Q: What is the starting design, and how does it sit on its target?

A: It is a 92-residue minibinder against a DUF1540 domain-containing protein from Actinomycetes. Structures and outcomes here are computational: each verdict comes from a model's rating of the predicted interface, with no laboratory measurement.

Target: MQLPVISECAAESCAYNNDHTCHAVAITVGDLSDPVCETFMSADMEGGEPSVTGRVGACKMADCRHNTGLECHAPSITVGYERESVDCLTYAQA

Starting binder: QLRVSDRIAAVIVKRADGNRLIIYDKDRKTSVEVPLDFDPLQLDVLDDKTAQVVGFDKERGLRLQRRNVDTGETMIIPVPPNGSQIRVIFQR

Backbone model:
Amino acid sequence: MQLPVISECAAESCAYNNDHTCHAVAITVGDLSDPVCETFMSADMEGGEPSVTGRVGACKMADCRHNTGLECHAPSITVGYERESVDCLTYAQA
Amino acid sequence: QLRVSDRIAAVIVKRADGNRLIIYDKDRKTSVEVPLDFDPLQLDVLDDKTAQVVGFDKERGLRLQRRNVDTGETMIIPVPPNGSQIRVIFQR
Repeated sequence: MQLPVISECAAESCAYNNDHTCHAVAITVGDLSDPVCETFMSADMEGGEPSVTGRVGACKMADCRHNTGLECHAPSITVGYERESVDCLTYAQA
Repeated sequence: QLRVSDRIAAVIVKRADGNRLIIYDKDRKTSVEVPLDFDPLQLDVLDDKTAQVVGFDKERGLRLQRRNVDTGETMIIPVPPNGSQIRVIFQR
């Protein structure tokens, strides 16, 4: 049983991002209508655990083909900017 | 920190004998205390019945604990540290 890794995050303004790697340990994706990264933190500081690559802890996007029971079952995801928000770019409506 | 939905409110309480996730169910007017054996980093209310706490420690890695107040089910996800993996061959 493994949570999907975040293989790349392009949101360089996030405190958890270091060189396109997320160090937030786990993220939550979704806010009812958009697959946003709810863990995104725009701050002038470094956060997270530098020894780990972040994974998807939960996904609220019930209409994503990869989502079963609040869990993402994709092999991995990517995160980046989409229409001025930081989104899961692997989101795929079923 | 406090997280809410229309139905539940969840909070983490730190006590001398350990951390607790407390979930109050506004519909049933009851609360539950769920012990946490890790330092919590993040609390989310995922829907009207589900709260989730995420944490990390260097010996066990990512700790994720999810509680459903309707079923009483607690799911715990032990994820190995980055760069190492311990597999239990007979579980998924």

The binder lays its strands against target loops. Its L46 and T50 rest on target L70, V54 on A26, and F56 on V25, E49 and V52. Binder Q42 and D44 hydrogen-bond to target T28, while R66 forms a salt bridge with target E71.

Q: What does G55F/L64H do to the binder?

A: It ranks lower than the start, our baseline, and cannot be placed confidently. G55 only grazes target V25, while L64 lies against target G57. Added bulk or a more polar ring could disturb that fit.

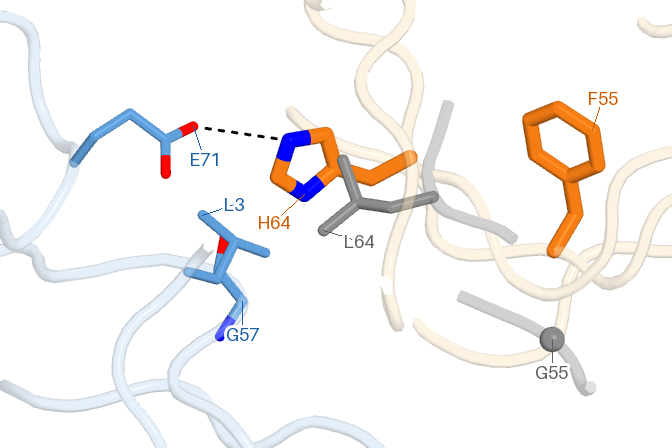
L64H and G55F near target L3, G57 and E71, with old side chains gray, new ones orange and target residues blue. Dashes in these pictures mark polar contacts in a single prediction; only those that persist from model to model count as bonds in the text.

Q: And D44S/R66P/M75A?

A: Predicted binding is reduced, with no reliable pose. Proline cannot supply R66's salt bridge or its hydrogen bonds to the target backbone at G57 and G69, and it suits strands poorly. The other mutations may contribute.

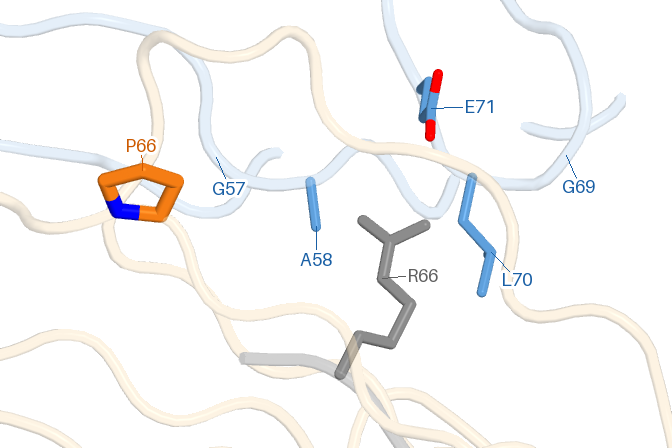
R66P overlaid on the earlier pose, near target G57, G69 and E71.

Q: How does D47E/F56Q fare?

A: It ranks worse, and its placement is uncertain. D47 hardly reaches target L70, so losing F56's ring against target V25 and V52 is the likelier cause.

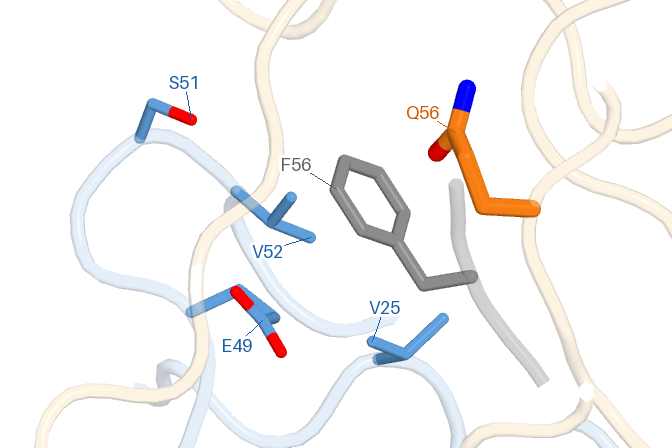
F56Q beside target V25, E49 and V52.

Q: What about V45D alone?

A: The calculation disfavors it and finds no dependable pose. V45 only brushes target K60, so contacts explain little. Aspartate may support the strand less well than valine.

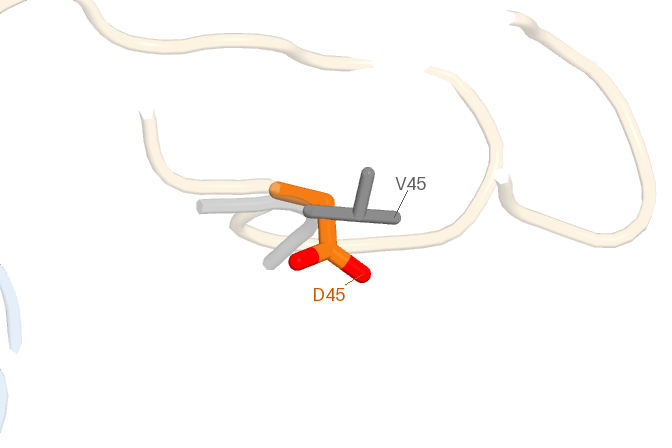
V45D, with no target residue close enough to draw.

Q: What happens with K26L/Q42F?

A: Predicted binding is greatly improved, making this the baseline. Position 42 trades its hydrogen bond to target T28 for packing against Y16, A24 and T39, and binder L41 now meets target V25. Covering that patch with a nonpolar ring plausibly explains the gain, though K26L, which makes no lasting contact, is not tested separately.

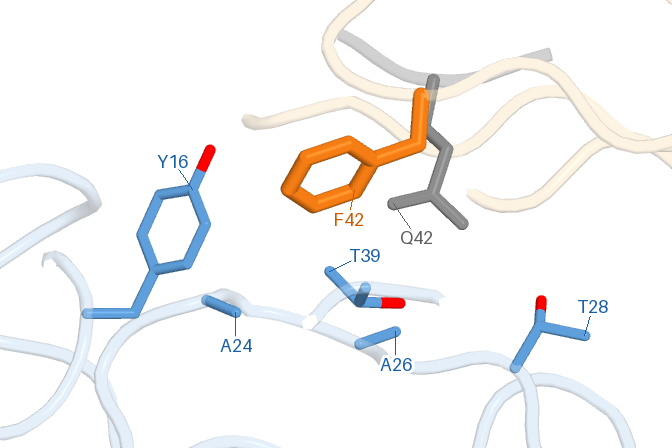
Q42F among target Y16, A24, T28 and T39.

Q: How does Q52E/R66F/I86V compare?

A: It ranks far lower, without a trustworthy pose. Phenylalanine cannot replace R66's bonds to target G57 and E71, and Q52E adds charge near target T28 and A58. Either could hurt; I86 has no regular target partner.

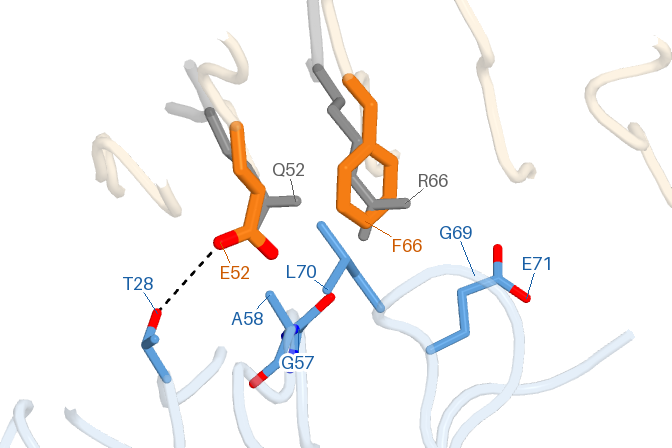
R66F and Q52E near target T28, G57 and E71.

Q: And D44S by itself?

A: It is far inferior by the score, and the pose becomes uncertain. D44 packs against and hydrogen-bonds to target T28. Serine removes a like charge near target E38, but may be too short to preserve the T28 contact.

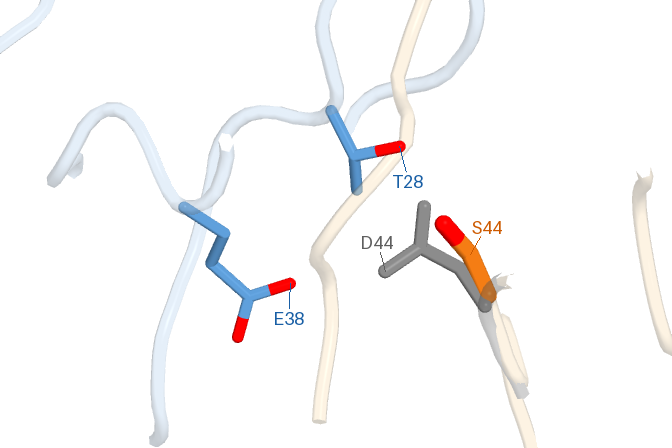
D44S overlaid on the earlier pose, beside target T28 and E38.

Q: What comes of F56K/L64M?

A: Predicted binding is sharply reduced, with no convincing placement. Lysine might pair with target E49, but it lacks the flat face that F56 presents to E49 and V52. L64M also alters the side chain over target G57, so the cause is ambiguous.

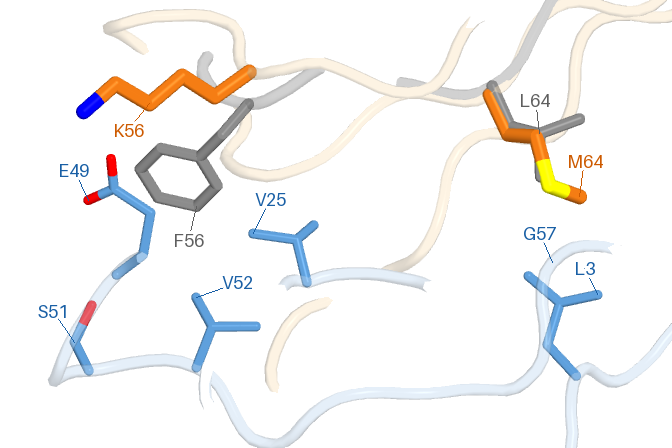
F56K and L64M overlaid on the earlier pose, near target E49, V52 and G57.

Q: And F56E?

A: It is strongly disfavored and yields no reliable pose. This mutation alone removes the ring and puts a negative charge near target E49, probably combining lost packing with repulsion.

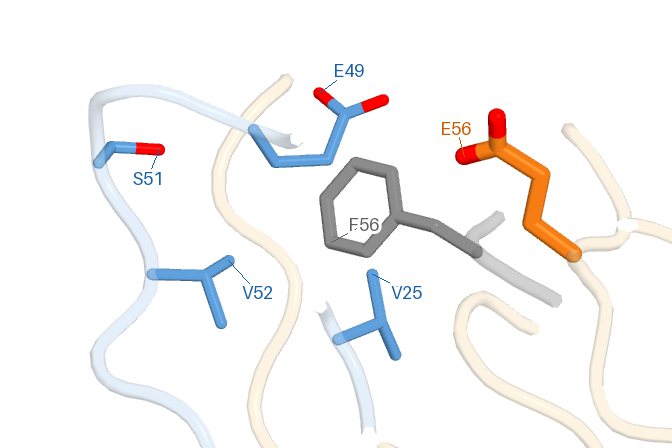
F56E near target V25, E49 and V52.

Q: Where does L46I/F90L land?

A: Far below the baseline in rank, with its position unresolved. L46 fits against target A58 and L70, where isoleucine's earlier branching may fit poorly. F90 has no stable target contact but could matter to the binder's fold.

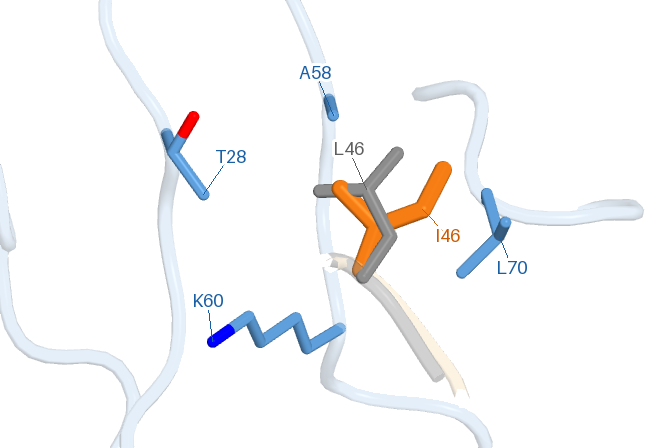
L46I overlaid on the earlier pose, near target A58 and L70.

Q: What does V45I/P80R give?

A: It ranks higher and becomes the baseline. I45, another strand-friendly side chain, keeps the backbone hydrogen bond to target K60 that V45 makes in the previous baseline, while R80 has no steady partner. Elsewhere, binder Q85 bonds to the backbone of target M1 and R87 pairs with target E71, although I77 leaves target L3. The benefit may be indirect.

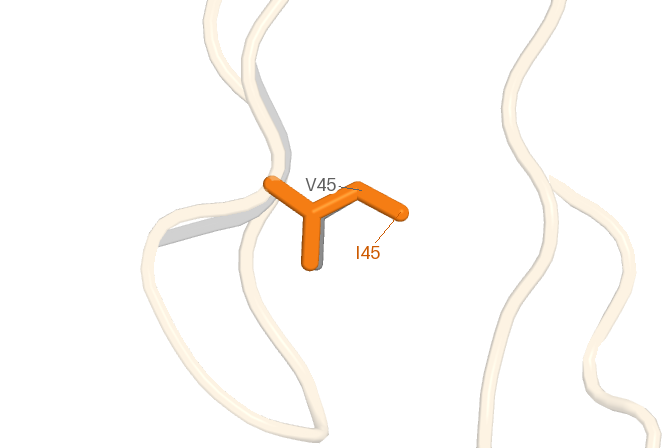
V45I, with no target residue within drawing range.

Q: How about K14R/F56Y/L62M?

A: The calculation favors it, so all three carry forward. Y56 retains the ring's packing on target V25, E49 and V52. M62 keeps target V25 but loses A26, and R14 has no lasting contact. Binder I77 regains target L3 as Q85 leaves M1. These exchanges single out no one mutation.

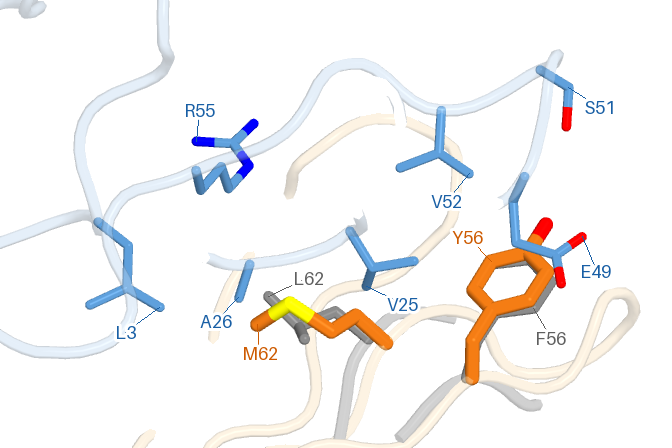
F56Y and L62M near target V25, A26, E49 and V52.

Q: And F42W/I77P/Q85N?

A: It ranks much worse, and the pose shifts. W42 reaches target V25 and A26 but gives up T39. P77 and N85 lose their predecessors' hold on target Q2 and L3, and binder L46 leaves target L70. The larger ring may displace the binder, though the losses at the target's N-terminus could matter as much.

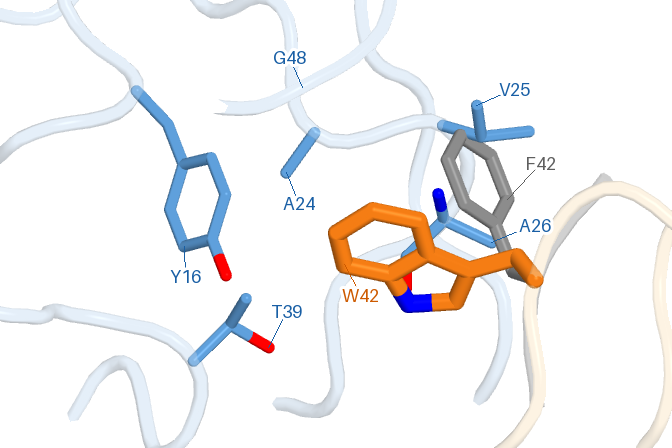
F42W near target Y16, A24, A26 and T39, with the old binder overlaid on the new pose.

Q: What about I77V/Q85S?

A: Predicted binding is markedly reduced. V77 no longer holds target L3, and S85 exchanges Q85's contacts with target Q2 and L3 for a hydrogen bond to M1's backbone. Binder V79 picks up L3, apparently without compensating for the shorter side chains.

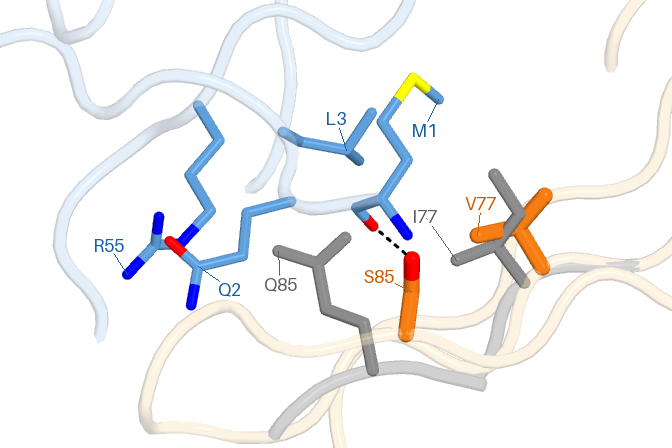
Q85S and I77V near target M1, Q2 and L3.

Q: What does P78V do?

A: It is superior by the score and becomes the baseline. Neither residue contacts the target steadily. Binder R66 gains packing on target E71, while Q52 loses its bond to target G57. Valine may regularize the strand by restoring the backbone NH that proline lacks.

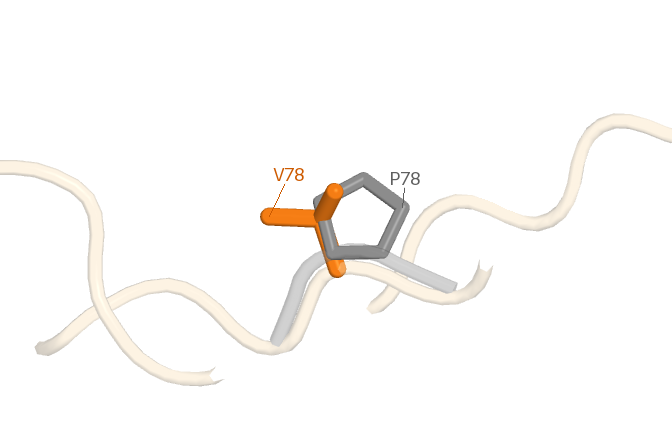
P78V, with no target residue near enough to show.

Q: How does Q52M/V54A turn out?

A: It ranks far lower. M52 gains packing on target G57 and A58, but A54 scarcely reaches target A26, and binder F42 loses Y16, A24 and T39. New polar contacts from binder D44 and R66 do not appear to offset that lost packing.

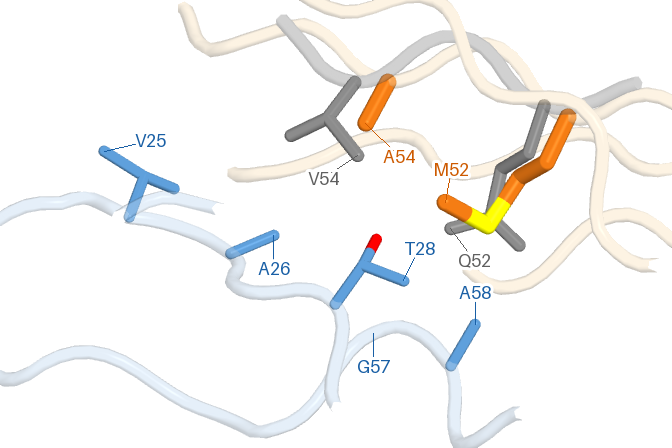
Q52M and V54A near target A26, G57 and A58.

Q: And R66D/Q85L?

A: It is heavily disfavored, with no credible pose. Aspartate puts a like charge where R66 pairs with target E71. Leucine lacks the amide with which Q85 can bond to the target backbone at M1 and L3. Both are plausible causes.

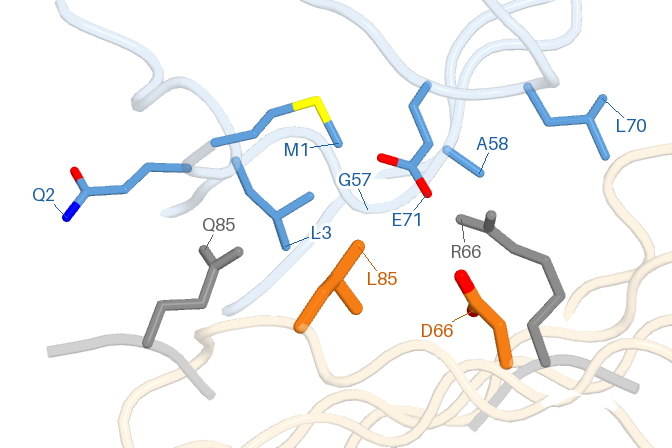
R66D and Q85L overlaid on the earlier pose, near target M1, L3 and E71.

Q: What follows from V54A/Y56N?

A: Predicted binding is greatly reduced. A54 again barely meets target A26, while N56 keeps target V25 and E49 but loses V52. Shrinking both side chains probably leaves this patch poorly covered, despite new hydrogen bonds elsewhere.

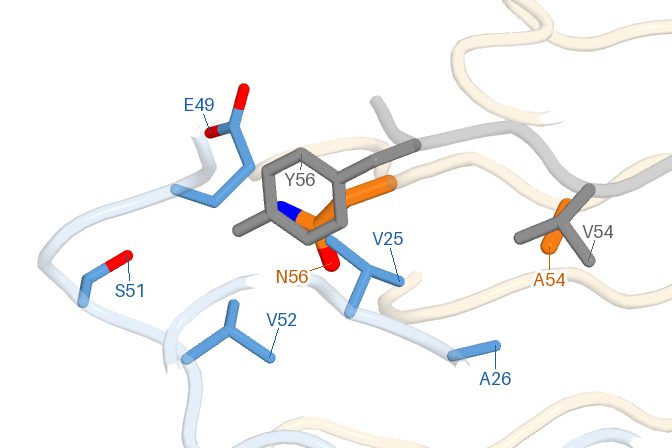
Y56N and V54A near target V25, A26, E49 and V52.

Q: And F42Y/L64K?

A: It ranks worse. Y42 hydrogen-bonds to target A24's backbone but loses the packing on Y16, A24 and T39. K64 stays against target G57, adding a hydrogen bond there and a salt bridge to E71. The new polar bonds seem not to repay the lost ring packing, though neither mutation is isolated.

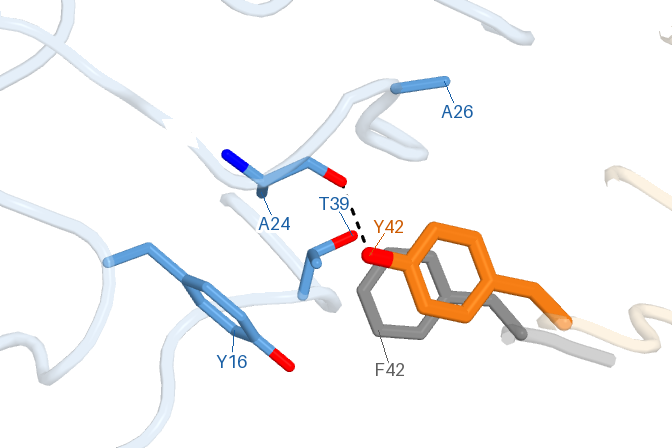
F42Y near target Y16, A24, A26 and T39.

Q: Which design is best overall?

A: The one carrying K14R/K26L/Q42F/V45I/F56Y/L62M/P78V/P80R. It ranks far above the start, with a confidently predicted interface.

Final binder: QLRVSDRIAAVIVRRADGNRLIIYDLDRKTSVEVPLDFDPLFLDILDDKTAQVVGYDKERGMRLQRRNVDTGETMIIVVRPNGSQIRVIFQR

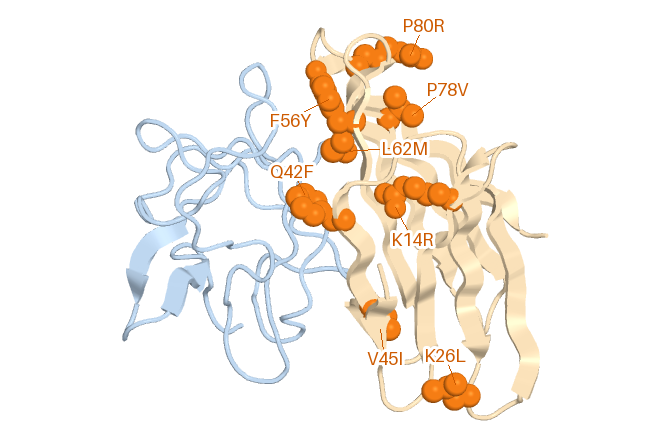
The final complex, with the target pale blue, the binder pale orange and side chains that differ from the start as orange spheres.

Q: What does this target want from a binder?

A: The predictions favor nonpolar packing across its loops: phenylalanine at binder position 42 against target Y16, A24 and T39, and phenylalanine or tyrosine at 56 against V25, E49 and V52. Around these, binder L46 covers target A58 and L70, V54 covers A26, and I77 covers L3.

Favored polar anchors are binder D44 at target T28, R66 at G57 and E71, and Q85 at the target's N-terminus. Strand-friendly residues, isoleucine at 45 and valine at 78, appear to help indirectly.

The calculations argue against serine at 44, aspartate at 45 and glutamate at 56. On weaker evidence, because those mutations come in combinations, they also disfavor other nonaromatic residues at 56, larger rings at 42, replacing R66, and shortening 54, 77 or 85.